# Mutating an antibody Fv against ribosomal protein eS24

The binder covers a surface formed by the target's N-terminal segment, the strand that follows it, and the end of a nearby helix with its adjoining loop. The target is small ribosomal subunit protein eS24 from Candidatus Thermoplasmatota.

Target sequence: MGLSMELVDRRENKLLRRLELRLKVFHPGMPTPSRKDVKALVAANLGVPEDRVIVAYVKTPFGTDYSKAYVKVYESVEDAKKIEPDYVLRRNGLIGGE

Starting Fv: VH: EVQLVESGGGLVQPGGSLRLSCAASGFTVDGNAMSWVRQAPGKGLEWVSVIFVGRPPRYADSVKGRFTISRHNSKNTLYLQMNSLRAEDTAVYYCARIDFRGLVWGQGTTVTVSS VL: DIVMTQSPSFLSASVGDRVTITCRASQGISSKLAWYQQKPGKAPKLLIYAASSLQSGVPSRFSGSGSGTEFTLTISSLQPEDFATYYCQQAYNLPSLTFGQGTKLEIK

Co-folded model of the target and the binder:
Amino acid sequence: MGLSMELVDRRENKLLRRLELRLKVFHPGMPTPSRKDVKALVAANLGVPEDRVIVAYVKTPFGTDYSKAYVKVYESVEDAKKIEPDYVLRRNGLIGGE
Amino acid sequence: EVQLVESGGGLVQPGGSLRLSCAASGFTVDGNAMSWVRQAPGKGLEWVSVIFVGRPPRYADSVKGRFTISRHNSKNTLYLQMNSLRAEDTAVYYCARIDFRGLVWGQGTTVTVSS
Amino acid sequence: DIVMTQSPSFLSASVGDRVTITCRASQGISSKLAWYQQKPGKAPKLLIYAASSLQSGVPSRFSGSGSGTEFTLTISSLQPEDFATYYCQQAYNLPSLTFGQGTKLEIK
């Protein structure tokens, strides 16, 4: 019927200029949502641009219809690029193959 | 099962007020962005308002200052307070949850603003 | 705000016809576009999301294409139950989730 989320934990990290979110993403009758889907869902629910949203992991516990996700929401893309390692940025579409 | 059930519609005089409710089940209103969309008789869909997770709500220009979107987390309910109603506010009002694919819709409730 | 413009506003076609409805965005929205079907007295039903992804349970005769500013919804072989109004919606600019004005499809 669509994805929904439950915010399990929210932490503001002022030093890194980001929100740190732990989520459940419910997907009954559907496979584990992609990193891109979770990124879009979080951006939509917070009303922020997707390029500020970094999905660190998405993991579906065995035998469940929800996934656990850890997501960081930066104040700017520039802040994310300073802090996140390149492989995370690449997985989140912020840098390409050049 | 995900459900959105709107209520509180009815007939109201111009200048009057009405509060719409949207009872949600199968997910929590607190953790999800919610929206109201309306449809005037014989017309298309018009976005009215959205309430985000942890950010101020937004409104269409046509309703700004007159309508207020809110939620009551313990009742798992979304509200739309409509003040200073006008004839052009006559419509079916849909409650919706925002999913990354699109909107998940309720059944709608009808508001008629007429003398 | 992003203005969504559909064409045509009204379409009459026969069972079995191929039908195409277009939607133009006033600025680039990547592939962040959804298509809905609405029958009289009912809430809209999601058909296509992300411009071209078919929603579960939607018949394969429906397809979507496009990116950027121009998008199409195609019904490859029109069926009697496809009588409805169709709306596009941008999902790119999240503060306002604007819709096209709709395309009413009547079956001859």

Binder residues are marked HC (heavy chain) or LC (light chain), and numbering runs sequentially along each chain. All structures here are computed, so every effect on binding is a prediction rather than a measurement.

At the start, HC A33, F52, V53 and R55 gather around target N45, L46 and G47 at the helix end. HC N32 meets the target strand, HC F100 lies against the helix, and LC K32 pairs with target E50. Each round builds on the baseline, the best design so far.

## Round 1: HC D30E

Basically, HC D30E leaves predicted binding about where it was. Neither aspartate nor the longer glutamate makes a lasting target contact from this CDR-H1 position, which probably explains the indifference. The starting design remains the baseline.

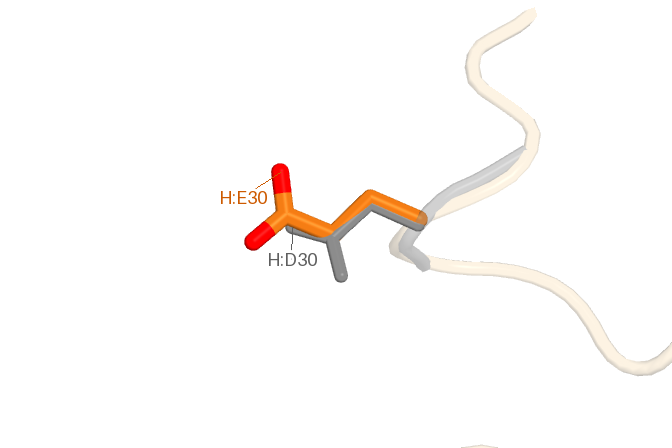
HC D30E, with no target residue near enough to draw; close-ups show the old side chain in gray, the new one in orange and target residues in blue. These views use one predicted model apiece and draw its polar contacts as dashes; only those that persist from model to model count as bonds in the text.

## Round 2: HC F52L, HC R55L, HC R101L and LC K32L

The binder with these four leucines is predicted to bind far less avidly than the baseline. In CDR-H2, HC F52 rests against target L46 and G47, and HC R55 hydrogen-bonds to the backbone of that leucine. HC R101 grazes the target's N-terminus, while LC K32 forms the salt bridge with target E50.

The variant cannot be placed reliably and is dropped. Leucine side chains cannot supply those polar interactions, but no single mutation can be blamed.

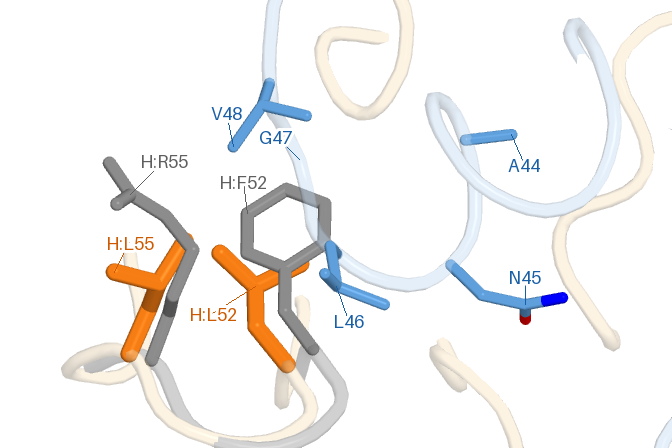
HC R55L and F52L, overlaid on the baseline pose beside target A44 through V48.

## Round 3: HC R101Y

HC R101Y seems to diminish computed affinity sharply. This CDR-H3 arginine only brushes target M1, G2, L3 and M30, yet the tyrosine variant has no dependable binding geometry. Such faint contacts do not explain so large a loss. Arginine stays.

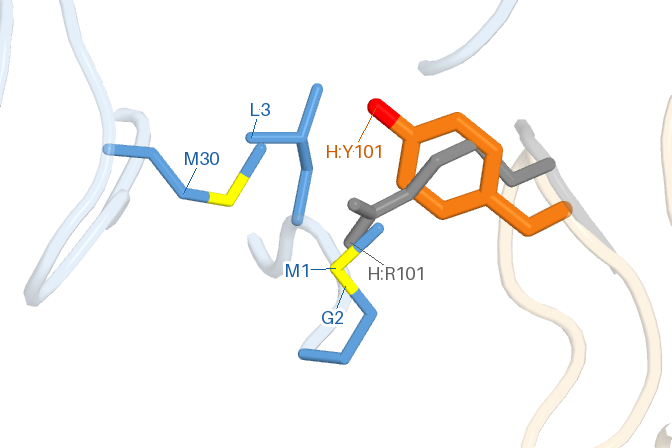
HC R101Y with target M1, G2, L3 and M30.

## Round 4: HC G31D

Here HC G31D raises predicted binding. Glycine at this CDR-H1 position hardly reaches target M5 and N45. Aspartate sits against target E6 and L7 and hydrogen-bonds to the L7 backbone.

A short carboxylate is well suited to accepting a hydrogen bond from an exposed strand edge, which plausibly outweighs the like charge of target E6. HC D31 joins the baseline.

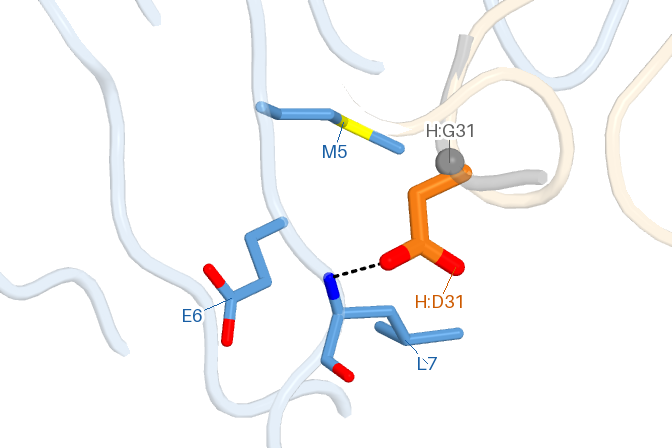
HC G31D with target M5, E6 and L7.

## Round 5: HC F27L

Note on HC F27L: it weakens modelled affinity for the target. Both side chains merely skim target S4, so the contacts leave the result unexplained. The ring may help support CDR-H1 from within, and the baseline keeps it.

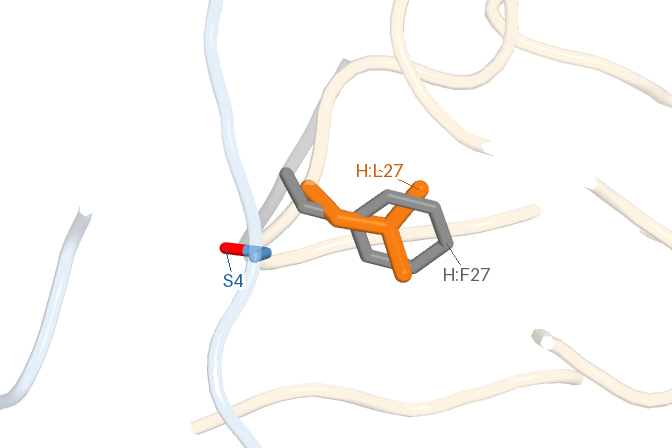
HC F27L with target S4.

## Round 6: HC F27L, G54E, I98L and D99L

Together, HC F27L, G54E, I98L and D99L push predicted binding steeply downward. In CDR-H3, HC D99 lies against target G2 and hydrogen-bonds to the backbone of target L3. Leucine loses that bond and keeps only glancing contacts. HC positions 27 and 98 stay marginal to the interface.

There are gains too: HC E54 forms a salt bridge with target R10, and HC N32 picks up a hydrogen bond to target N45. The lost backbone bond and the already unfavorable HC F27L may outweigh them. None of the four is kept.

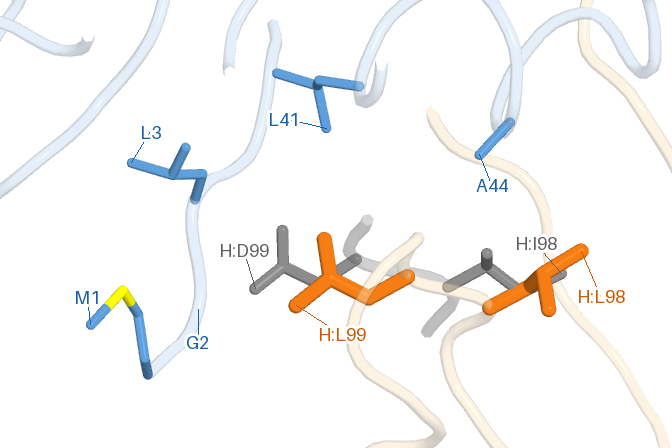
HC D99L and I98L with target M1, G2, L3, L41 and A44.

## Round 7: HC A33V

The binder with HC A33V is expected to bind much less avidly than the baseline. This CDR-H1 alanine fits against target N45 and hydrogen-bonds to it through its own backbone. With valine, no convincing complex emerges. A branched side chain probably crowds this close approach, so alanine stays.

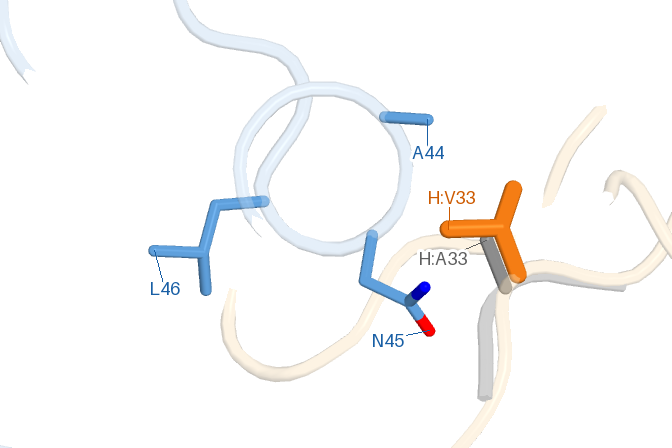
HC A33V with target A44, N45 and L46.

## Round 8: HC A33V, F52Y, D99E and R101T

Combining HC A33V, F52Y, D99E and R101T seems to diminish predicted affinity severely. In the baseline, HC A33 and F52 cover target N45 to G47, while HC D99 and R101 hydrogen-bond to the target backbone at L3 and M1, respectively.

The variant's placement is uncertain. HC A33V alone is enough for a loss like this, so little can be inferred about the other three. The baseline stands.

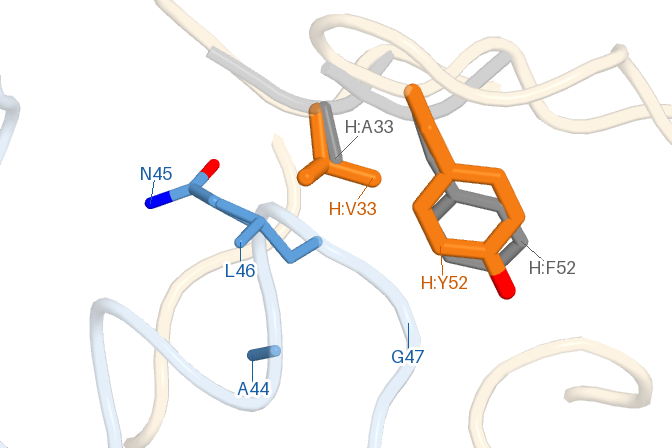
HC F52Y and A33V, overlaid on the baseline pose beside target A44 through G47.

## Round 9: HC D99I

Here HC D99I greatly lowers computed binding. Isoleucine still touches target G2 but gives up the hydrogen bond to the target L3 backbone, and neighboring HC F100 loses its contact with target L41.

As with leucine in round 6, a hydrocarbon side chain appears to be a poor partner for this exposed backbone. HC D99 is retained.

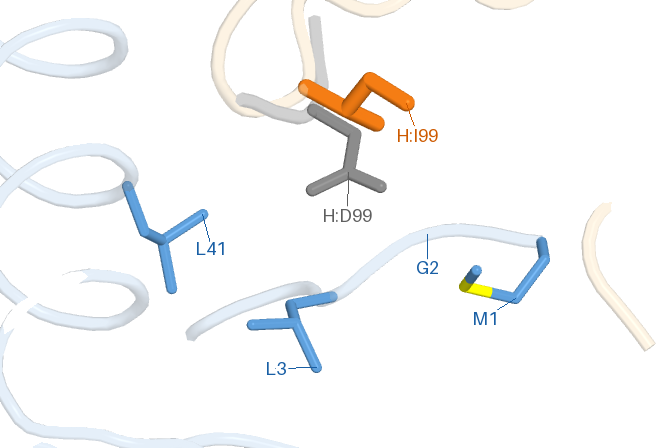
HC D99I with target M1, G2, L3 and L41.

## Round 10: HC D31L

Note on HC D31L: it markedly weakens predicted affinity. Leucine cannot reproduce the aspartate's hydrogen bond to the target L7 backbone, and the Fv finds no reliable position. Aspartate's advantage over glycine therefore probably comes from its polar group more than from added bulk. HC D31 stays.

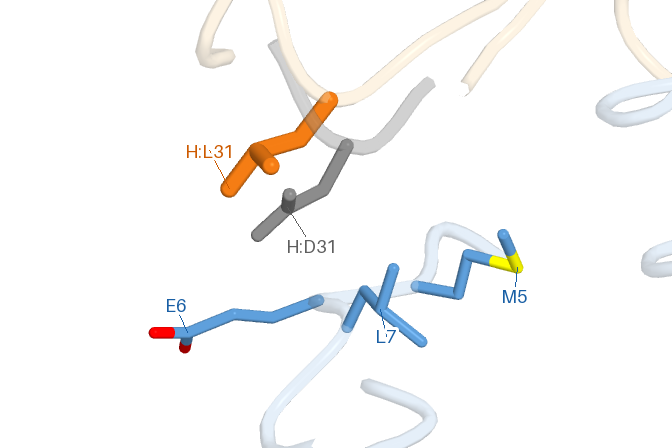
HC D31L with target M5, E6 and L7.

## Round 11: HC F100P

Basically, HC F100P pushes predicted binding upward. Phenylalanine spans target L3, D37, A40 and L41, whereas proline rests on just A40 and L41 in the helix. HC R97 also stops packing against target S4.

The shrinking contacts do not account for the gain. Proline may stiffen CDR-H3 in a suitable shape while still presenting a nonpolar face to the helix. HC P100 joins HC D31 in the baseline.

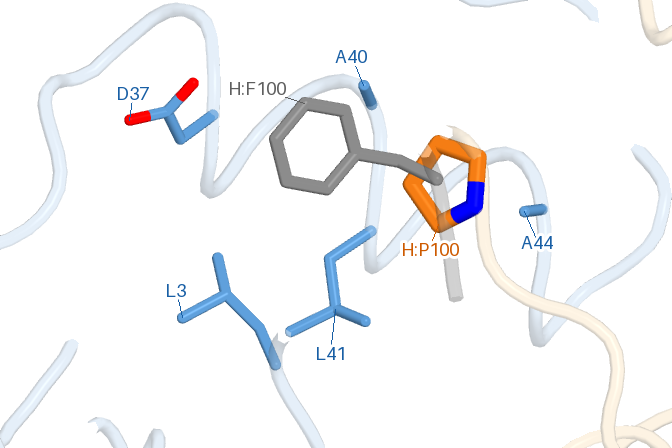
HC F100P with target L3, D37, A40, L41 and A44.

## Round 12: HC V29I, HC N32Y, HC P100Q and LC L94F

The binder with these four mutations is predicted to hold the target far less avidly than the baseline. Beforehand, HC N32 touches target S4 and hydrogen-bonds to the target M5 backbone. HC P100 and LC L94 cover target A40, L41 and A44 between them, and HC V29 has no persistent contact.

The new complex is too uncertain to read contacts from, and the four effects cannot be separated here. The set is discarded.

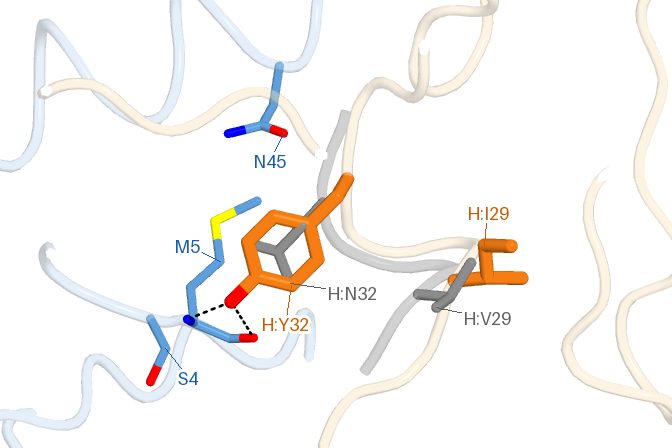
HC N32Y and V29I with target S4, M5 and N45.

## Round 13: HC F52D, HC V53L, HC R97Y and LC K32W

These four mutations seem to diminish modelled affinity drastically. In the baseline, HC F52 and V53 enclose the helix end, with a backbone-to-backbone hydrogen bond between HC V53 and target N45. HC R97 lightly touches the target's N-terminus.

No trustworthy arrangement is found for the variant. Placing a charge beside target L46 and removing the LC K32 salt bridge to target E50 are both plausible costs, though neither is tested alone. The baseline is unchanged.

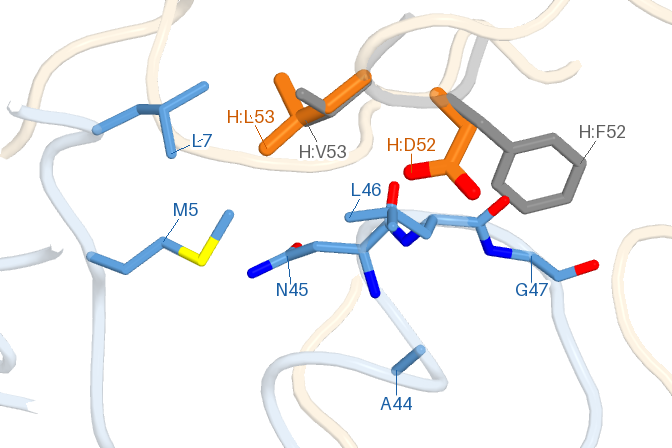
HC V53L and F52D, overlaid on the baseline pose beside target M5, L7 and A44 through G47.

## Round 14: HC N32Y

Here HC N32Y strongly lowers predicted binding. Asparagine fits against target S4 and bonds to the target M5 backbone, while tyrosine leaves the complex poorly defined. The ring is probably too large to keep that fit. This mutation could by itself account for round 12, and it is not kept.

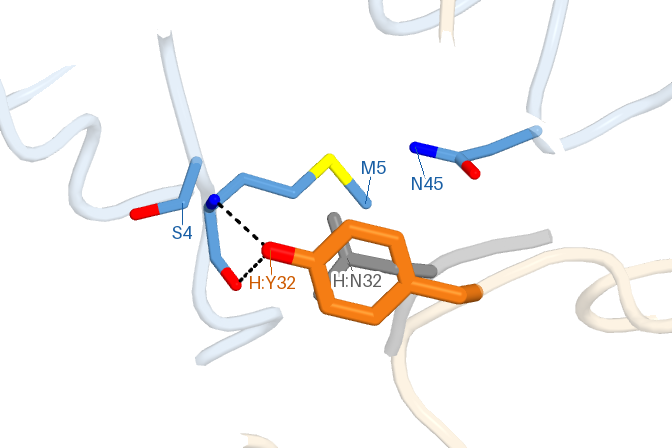
HC N32Y with target S4, M5 and N45.

## Round 15: HC G54F, HC I98V, LC L94F and LC P95Q

Note on these four mutations: together they improve predicted affinity for the target. HC G54 has no stable contact, but phenylalanine reaches target L7, R10, L21 and L46, a largely hydrophobic patch between the strands and the helix.

In CDR-L3, LC Q95 adds a hydrogen bond to the target G47 backbone where proline had no lasting contact. LC F94 rests on target A44 as leucine did, and HC V98, like isoleucine, only grazes target A44 and N45. Covering the leucine patch and adding the hydrogen bond are likely contributors, but the credit belongs to the set. All four are carried forward.

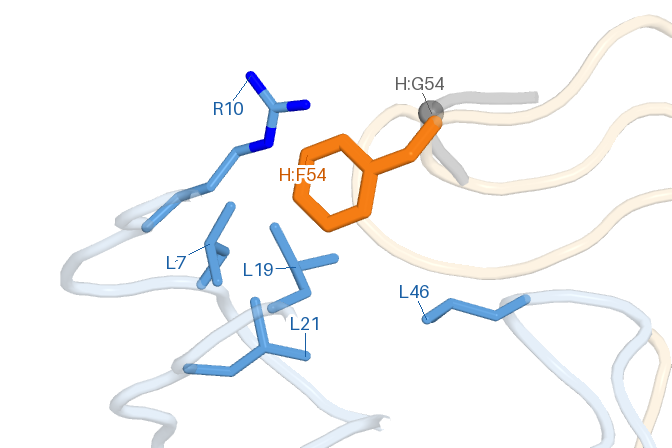
HC G54F with target L7, R10, L19, L21 and L46.

## The resulting design

The best design overall carries HC G31D, G54F, I98V and F100P with LC L94F and P95Q. It is predicted to bind far better than the starting Fv, and its interface is modelled with confidence.

Final Fv: VH: EVQLVESGGGLVQPGGSLRLSCAASGFTVDDNAMSWVRQAPGKGLEWVSVIFVFRPPRYADSVKGRFTISRHNSKNTLYLQMNSLRAEDTAVYYCARVDPRGLVWGQGTTVTVSS VL: DIVMTQSPSFLSASVGDRVTITCRASQGISSKLAWYQQKPGKAPKLLIYAASSLQSGVPSRFSGSGSGTEFTLTISSLQPEDFATYYCQQAYNFQSLTFGQGTKLEIK

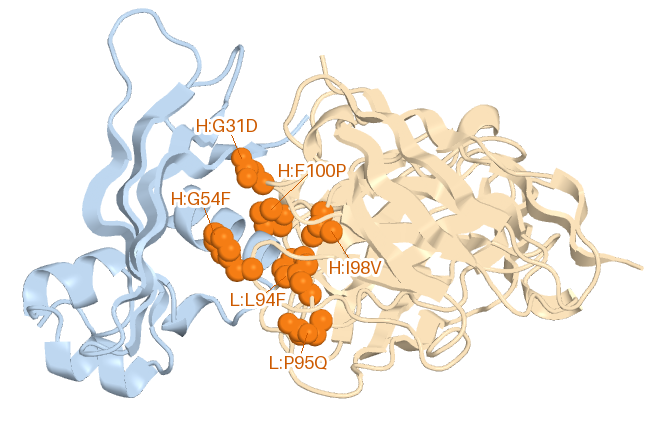
The whole final complex, with the target in pale blue, the binder in pale orange and side chains that differ from the start as orange spheres.

## What this target wants

Along the target's N-terminal segment and first strand, the predictions favor short polar side chains that hydrogen-bond to backbone: HC D31 to target L7, HC N32 to target M5 and HC D99 to target L3. Against the helix they favor compact residues, with HC A33 at target N45 and HC P100 over target A40, L41 and A44.

Other preferences rest on grouped mutations and are less certain. These include nonpolar HC F52 and V53 with the hydrogen-bond donor HC R55 around the helix end, and an aromatic HC F54 on the leucine patch. On the light chain, they include a hydrophobic LC residue 94 at target A44, polar LC Q95 at target G47 and positive LC K32 opposite target E50.

The predictions argue against aliphatic replacements for HC D31 or D99 and against extra bulk at HC N32 or A33. They also favor keeping HC F27 and R101, which seem to matter more than their modest contacts suggest.